A minibinder against an actinomycete CBS domain-containing protein

The target is a CBS domain-containing protein from Actinomycetes, possibly one domain of it: MENPEVRSLMNTAPYSVGEDETLLMAWEVLERSGQRALPVVRADGCCAGVLDRAELAVACAGDVLSRRRVRDLVRSRRTARIHPEESVSHAASVMTEEDTDALPVTDRHGQLVGLLMSRDYVAAAAGLHHRAAAAAVSERPARVTLPGLPPQPAERERGIVIP

The starting design is a minibinder of 92 residues: SDDDDNLVVEVFDSAFEEEGGFVIIVAKRKGKPPKLFRISKKAFNRFKKEKIKSKEELERVLLKLGRKIAKKGAQPGALSYEDLLEAYEELQ

Computed backbone of the complex, before any changes:
Amino acid sequence: MENPEVRSLMNTAPYSVGEDETLLMAWEVLERSGQRALPVVRADGCCAGVLDRAELAVACAGDVLSRRRVRDLVRSRRTARIHPEESVSHAASVMTEEDTDALPVTDRHGQLVGLLMSRDYVAAAAGLHHRAAAAAVSERPARVTLPGLPPQPAERERGIVIP
Amino acid sequence: SDDDDNLVVEVFDSAFEEEGGFVIIVAKRKGKPPKLFRISKKAFNRFKKEKIKSKEELERVLLKLGRKIAKKGAQPGALSYEDLLEAYEELQ
Repeated sequence: MENPEVRSLMNTAPYSVGEDETLLMAWEVLERSGQRALPVVRADGCCAGVLDRAELAVACAGDVLSRRRVRDLVRSRRTARIHPEESVSHAASVMTEEDTDALPVTDRHGQLVGLLMSRDYVAAAAGLHHRAAAAAVSERPARVTLPGLPPQPAERERGIVIP
Repeated sequence: SDDDDNLVVEVFDSAFEEEGGFVIIVAKRKGKPPKLFRISKKAFNRFKKEKIKSKEELERVLLKLGRKIAKKGAQPGALSYEDLLEAYEELQ
């Protein structure tokens, strides 16, 4: 039975934050990216963990959002990870065992190279795996989206976001 | 230059107003993870008021800044007025 590698299913360009960032910045990244989990990296790009929206919301209920750092949430816990060459079935079992919907994908040196979400399996089962969202972005000329405008025209093309 | 043609820079106001709030600048490149930068709203607005004459000029500065930072390794966390000014001066 063929069992594709994690790299074939993962988001290869996830949003992430540095471990030295504030919880406020991490919250803003999740809210604006639409991503449901946020990989955390050290200055050298090595994965330090992953945050989901619910745990960040709980942490941000405290009084000092702008002073707490992402590393305060991730430094004392272990975060399951996966390598891009591992099978998607093994990654699914890791998600189940660790009770998580998100696995940061790392290379053999610990560098973050992707993000695998349980929703990626659902999309693949529905035949949406490898849709052109990333390719559509790659063909656009350079542009800027400024505050107070509707979402950038790239969303007009349907290739980027499926609700 | 192929990477320059695929750069998208997005700018957001923070939802929170602590210390006057932040502007978040997101640089997206094809096939590469997005990089996010924050700058105080005060510094960003001062720069616009002092140096920028049109929306198009601001866009050029932000694209220049995005390209400079995209060439660096790990994600930078914070930017200053001087970072904007440097990008502006390089376009003159």

The site combines an exposed strand with a neighbouring helix and loops. In the starting design, binder V9 and V11 form backbone hydrogen bonds with the target strand running from R143 to T145, while the binder's second helix rests against target A142, V144 and L146. The binder's sheet also meets target Y15, E21 and the helical stretch from L24 to R32.

All structures and binding effects described here are computed rather than measured. Each mutant carries one change to the binder, made on the best design so far and compared with it.

The R38W variant is predicted to bind the target less tightly than the starting design. On the binder's third strand, R38 forms a salt bridge with target E21, although it also lies near the like charge of target R69. With tryptophan there, the complex cannot be modelled reliably. The salt bridge is probably worth more than any relief from repulsion, and arginine stays.

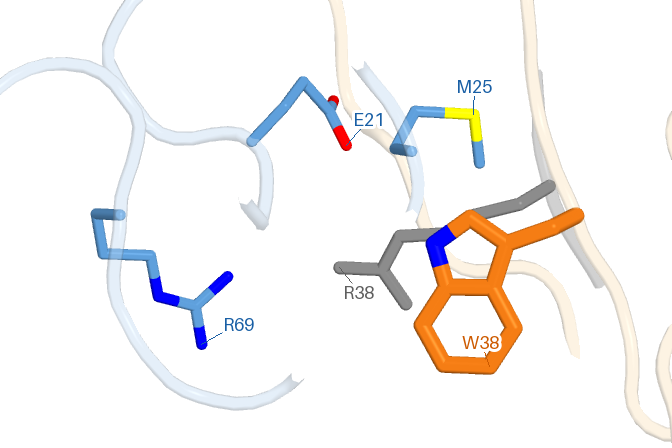
Binder change R38W beside target E21, M25 and R69, with the old side chain in gray, the new one in orange and the target's residues in blue. Dashes in these pictures mark polar contacts in a single prediction; some don't hold up in repeat predictions, and the text doesn't count them.

For mutant F12Q, predicted affinity goes down. F12, on the binder's first strand, lies against target R32, whose long side chain and flat charged group suit an aromatic neighbour. The glutamine mutant has no dependable placement on the target, so loss of that packing is only a likely explanation. Phenylalanine is retained.

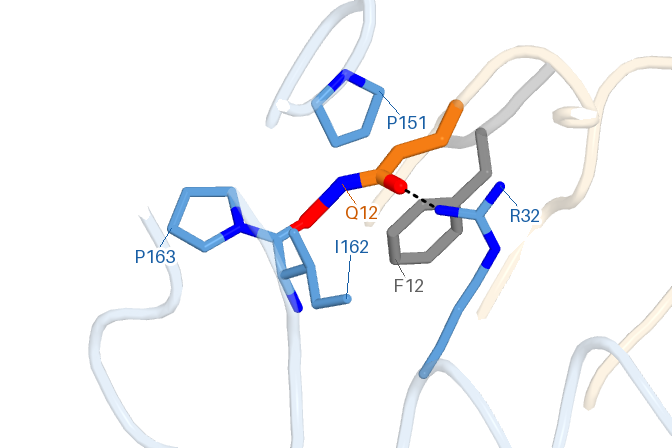
Binder change F12Q with target R32, P151, I162 and P163.

D13E is predicted to tighten the binder's hold on the target. At this first-strand position, aspartate makes a backbone hydrogen bond to target R32 and touches target P147. Glutamate keeps the bond but not the P147 contact. Elsewhere, binder F22 now meets target E28, and binder R38 packs against target E21. Since the charge is unchanged, the benefit may come from small adjustments around the longer side chain. D13E is carried forward.

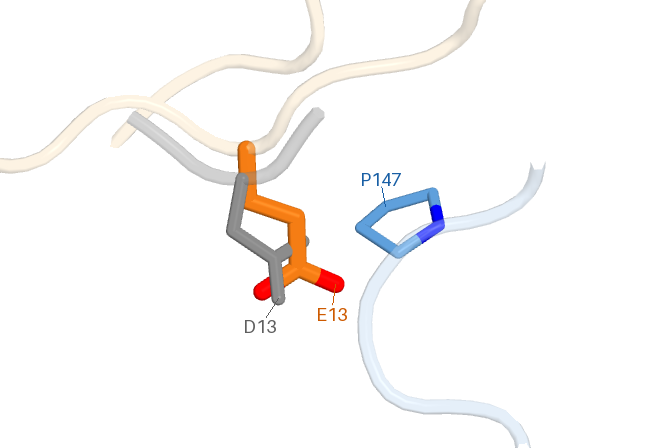
Binder change D13E with target P147.

The P76T variant is predicted to bind far more tightly than the best design so far. Proline, on the binder's fourth strand, has no consistent contact with the target. Threonine lies against target V17 and E21, and forms hydrogen bonds with E21 and the backbone of target G18. Its hydroxyl offers a polar partner that proline lacks, which plausibly contributes to the gain. The binder also shifts, bringing its F12, E13 and K30 against target Y15, P147 and V137, respectively, while its F16, I24 and L36 leave target W27, E28 and M25. P76T is kept alongside D13E.

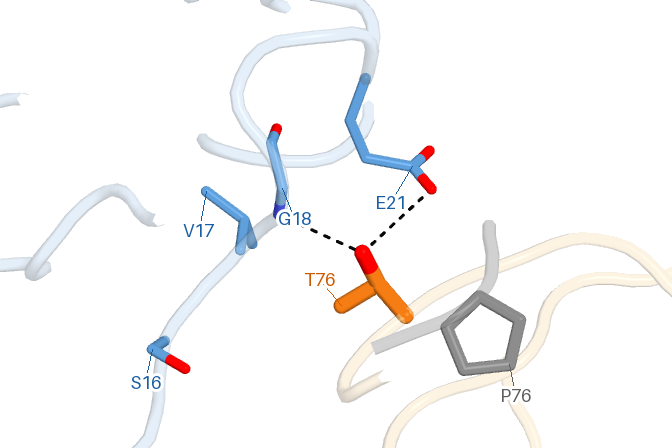
Binder change P76T with target S16, V17, G18 and E21.

For mutant L62I, computed affinity falls. Leucine and isoleucine both reach target V144 from the binder's second helix, so the local contact does not explain the result. Farther away, binder F12 loses target Y15 and binder E13 loses target P147. Branching closer to the backbone may slightly alter how the binder sits. Leucine stays.

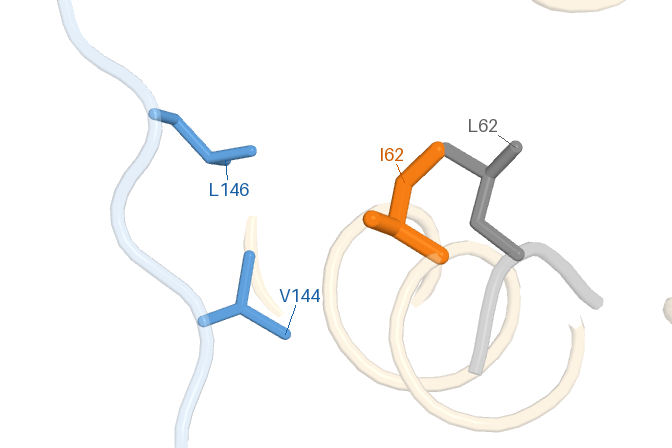
Binder change L62I with target V144 and L146.

K30G leaves the modelled hold on the target looser. Lysine in this binder loop rests on target V137, whereas glycine only grazes target A134. Binder F12 and E13 again part from target Y15 and P147. Removing the side chain takes away packing surface and may also make the loop more mobile. The change is not kept.

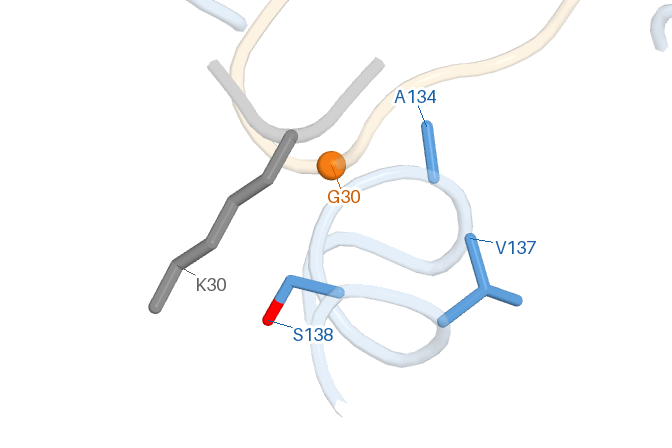
Binder change K30G with target A134, V137 and S138.

The R38V variant is expected to bind far less tightly than the best design so far. Arginine here pairs with target E21 and lies along target M25, while the valine mutant yields no trustworthy bound arrangement. A short, neutral side chain cannot form the salt bridge and probably lacks the reach for the packing as well. Arginine remains.

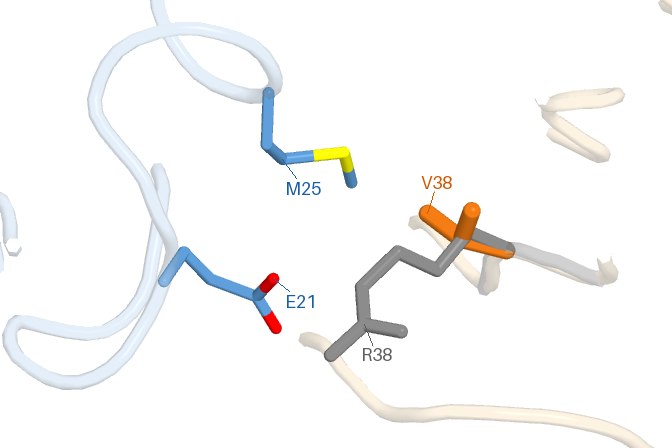
Binder change R38V, laid onto the earlier design's pose, with target E21 and M25.

For mutant P33I, predicted affinity goes up. Proline in this binder loop only brushes target T12, A13 and P14. Isoleucine settles against target P14, L112 and V113, and covering this nonpolar patch is the likely benefit. Target Y15 also gains a hydrogen bond from binder E10 and packing from binder V26, while binder P34 trades target Y15 for A13. Binder T76 gives up its contact with target V17 and its hydrogen bond to target G18. P33I joins D13E and P76T in the best design so far.

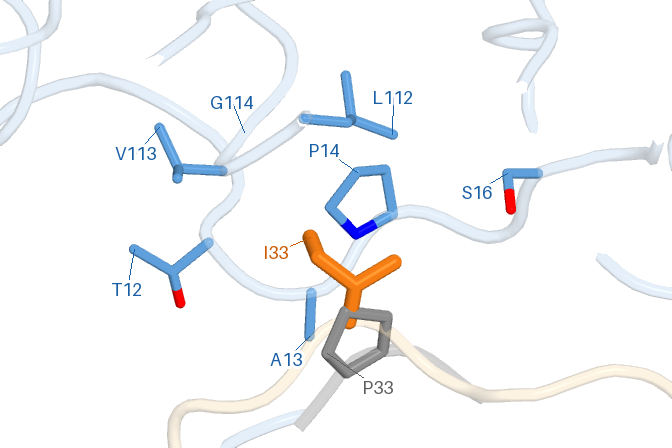
Binder change P33I with nearby target residues, including P14, L112 and V113.

P34L is predicted to leave the hold on the target much looser. Proline at this loop position fits against target A13 and P14, but leucine finds no lasting contact and the binder shifts. Binder S14 gains a hydrogen bond to target E28, and binder F16 reaches target W27 and L65. In exchange, binder E10 and F12 lose target Y15, and binder V11 loses target L146. The proline ring may both fill the space and fix the shape of the loop, and it is retained.

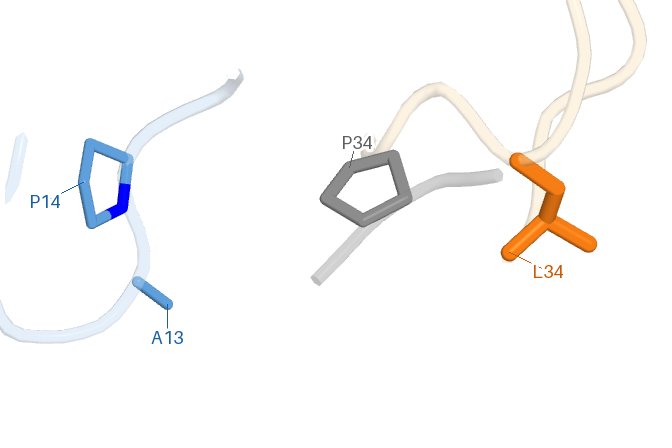
Binder change P34L with target A13 and P14.

The P34W variant is predicted to bind far less tightly than the best design so far. Tryptophan also fails to replace the contacts with target A13 and P14, and the binder adopts a different pose. Together with the leucine result, this suggests that the position depends on proline's compact shape or restricted backbone, which extra hydrophobic bulk cannot supply. Proline stays.

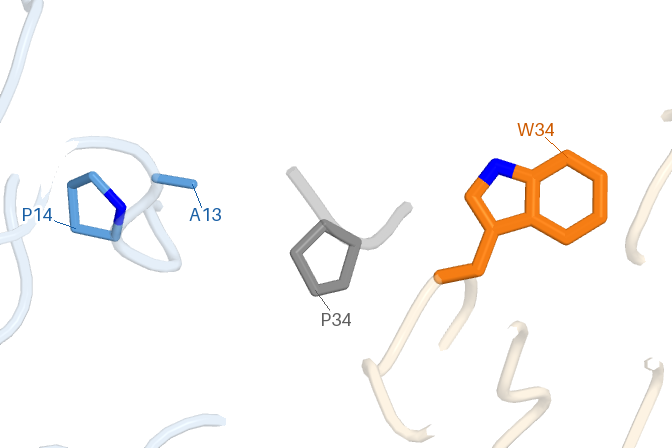
Binder change P34W with target A13 and P14.

For mutant L36E, computed affinity drops sharply. Leucine on the binder's third strand lies against target Y15 and V29. Glutamate instead forms a hydrogen bond with the backbone of target S16, and binder K28 comes to rest on target Y15. These gains probably cannot repay the lost hydrophobic packing and the cost of drawing a charge out of water. The change is discarded.

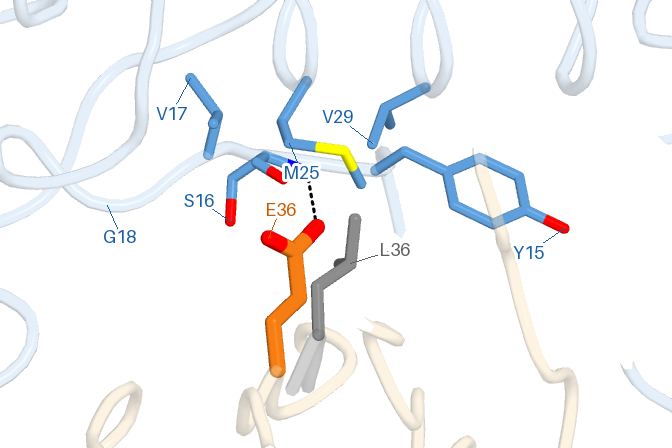
Binder change L36E with nearby target residues, including Y15, S16 and V29.

R38W, now made on the design carrying D13E, P33I and P76T, leaves the predicted hold looser. Like arginine, tryptophan contacts target M25, but it offers target E21 a hydrogen bond in place of a salt bridge. Binder Q75 also gains contact with target V41. With the packing preserved, the missing positive charge is the most plausible cause, consistent with the earlier tryptophan and valine mutants. Arginine is kept.

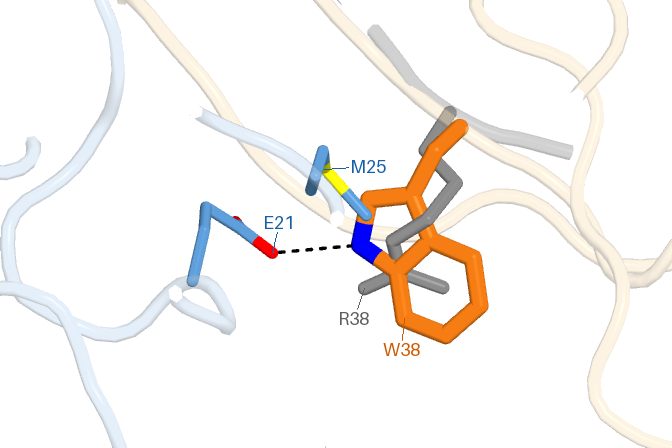
Binder change R38W with target E21 and M25.

The I33T variant is expected to bind far less tightly than the best design so far. Where isoleucine covers target P14, L112 and V113, the smaller, more polar threonine merely skims P14 and L112. Binder V11 loses target L146, and binder Q75 loses its backbone hydrogen bond with target A43 and its contact with target G45. New contacts of binder F12, P34 and Q75 with target S33, Y15 and V41, respectively, do not compensate. The patch appears to need a nonpolar side chain of sufficient reach, and isoleucine stays.

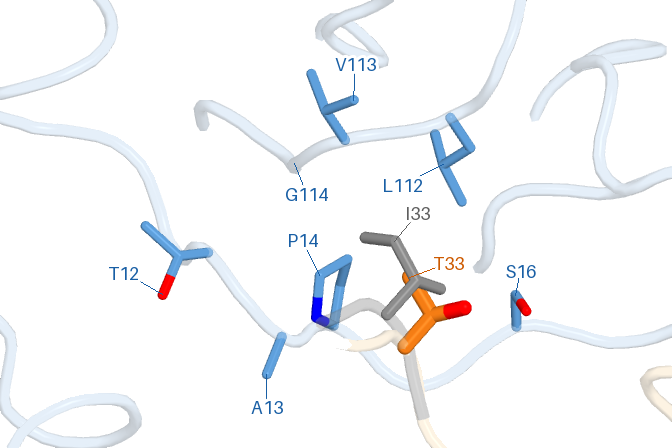
Binder change I33T with nearby target residues, including P14, L112 and V113.

For mutant N6D, predicted affinity is about level. Asparagine, in the loop near the binder's amino terminus, makes only glancing contact with target V137, S138 and R140. Aspartate has no regular partner, even with that arginine in the vicinity, so there seems little to gain or lose. The change is not carried forward.

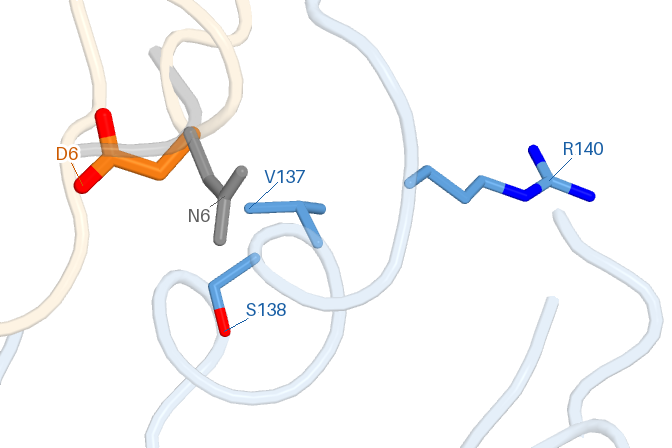
Binder change N6D with target V137, S138 and R140.

K32I leaves the modelled hold much as it was. Both side chains at this binder loop position sit at the fringe of target T12 and A13, although binder K28 gains packing against target Y15. Added hydrophobicity presumably does little where there is no surface close enough to bury it. Lysine remains.

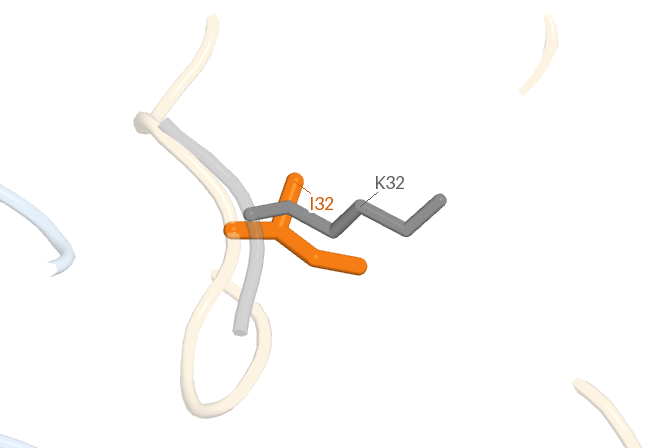
Binder change K32I, with no target residue close enough to be drawn.

The L7I variant is predicted to bind about as tightly as the best design so far. Leucine, just before the binder's first strand, is only lightly in touch with target A142 and R143, and isoleucine makes no persistent contact. Neither side chain appears to contribute much, and leucine stays.

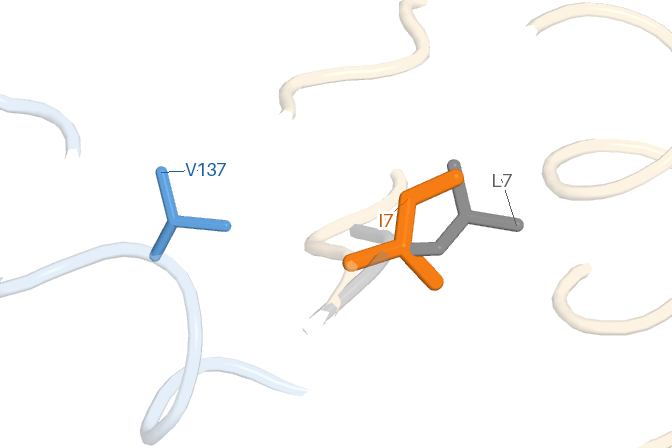
Binder change L7I with target V137.

The best design overall carries D13E, P33I and P76T. It is predicted to bind far more tightly than the starting design, and its interface is modelled with confidence.

Its sequence is: SDDDDNLVVEVFESAFEEEGGFVIIVAKRKGKIPKLFRISKKAFNRFKKEKIKSKEELERVLLKLGRKIAKKGAQTGALSYEDLLEAYEELQ

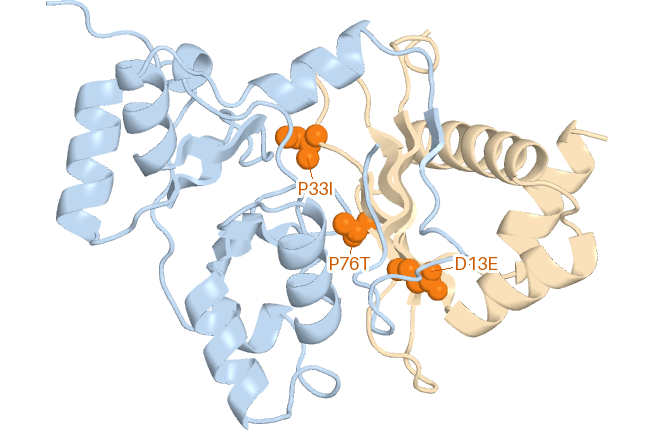
The whole final complex, with the target in pale blue, the binder in pale orange and the side chains that differ from the start as orange spheres.

The predictions favour a binder that pairs its first strand, through V9 and V11, with the backbone of target R143 and T145, and covers target V144 and L146 with a helix, where leucine is preferred to isoleucine at binder position 62. In the best design, binder E10, F12, V26, K28 and L36 surround target Y15. Within that group, the results support an aromatic ring at position 12 and a hydrophobic side chain at position 36. Glutamate is preferred to aspartate at binder position 13, perhaps for indirect reasons.

Around this core, the predictions favour isoleucine at binder position 33 for the patch of target P14, L112 and V113, and proline at position 34 against target A13 and P14. They also favour a long, positive side chain at binder position 38 for target E21, and a small polar threonine at position 76 beside target G18, although its hydrogen bonds vary between models. They argue against bulk at binder position 34, polar replacements at 12, 33 or 36, a neutral residue at 38 and glycine at 30. The changes tried at binder positions 6, 7 and 32, on the edge of the interface, make little difference to predicted binding.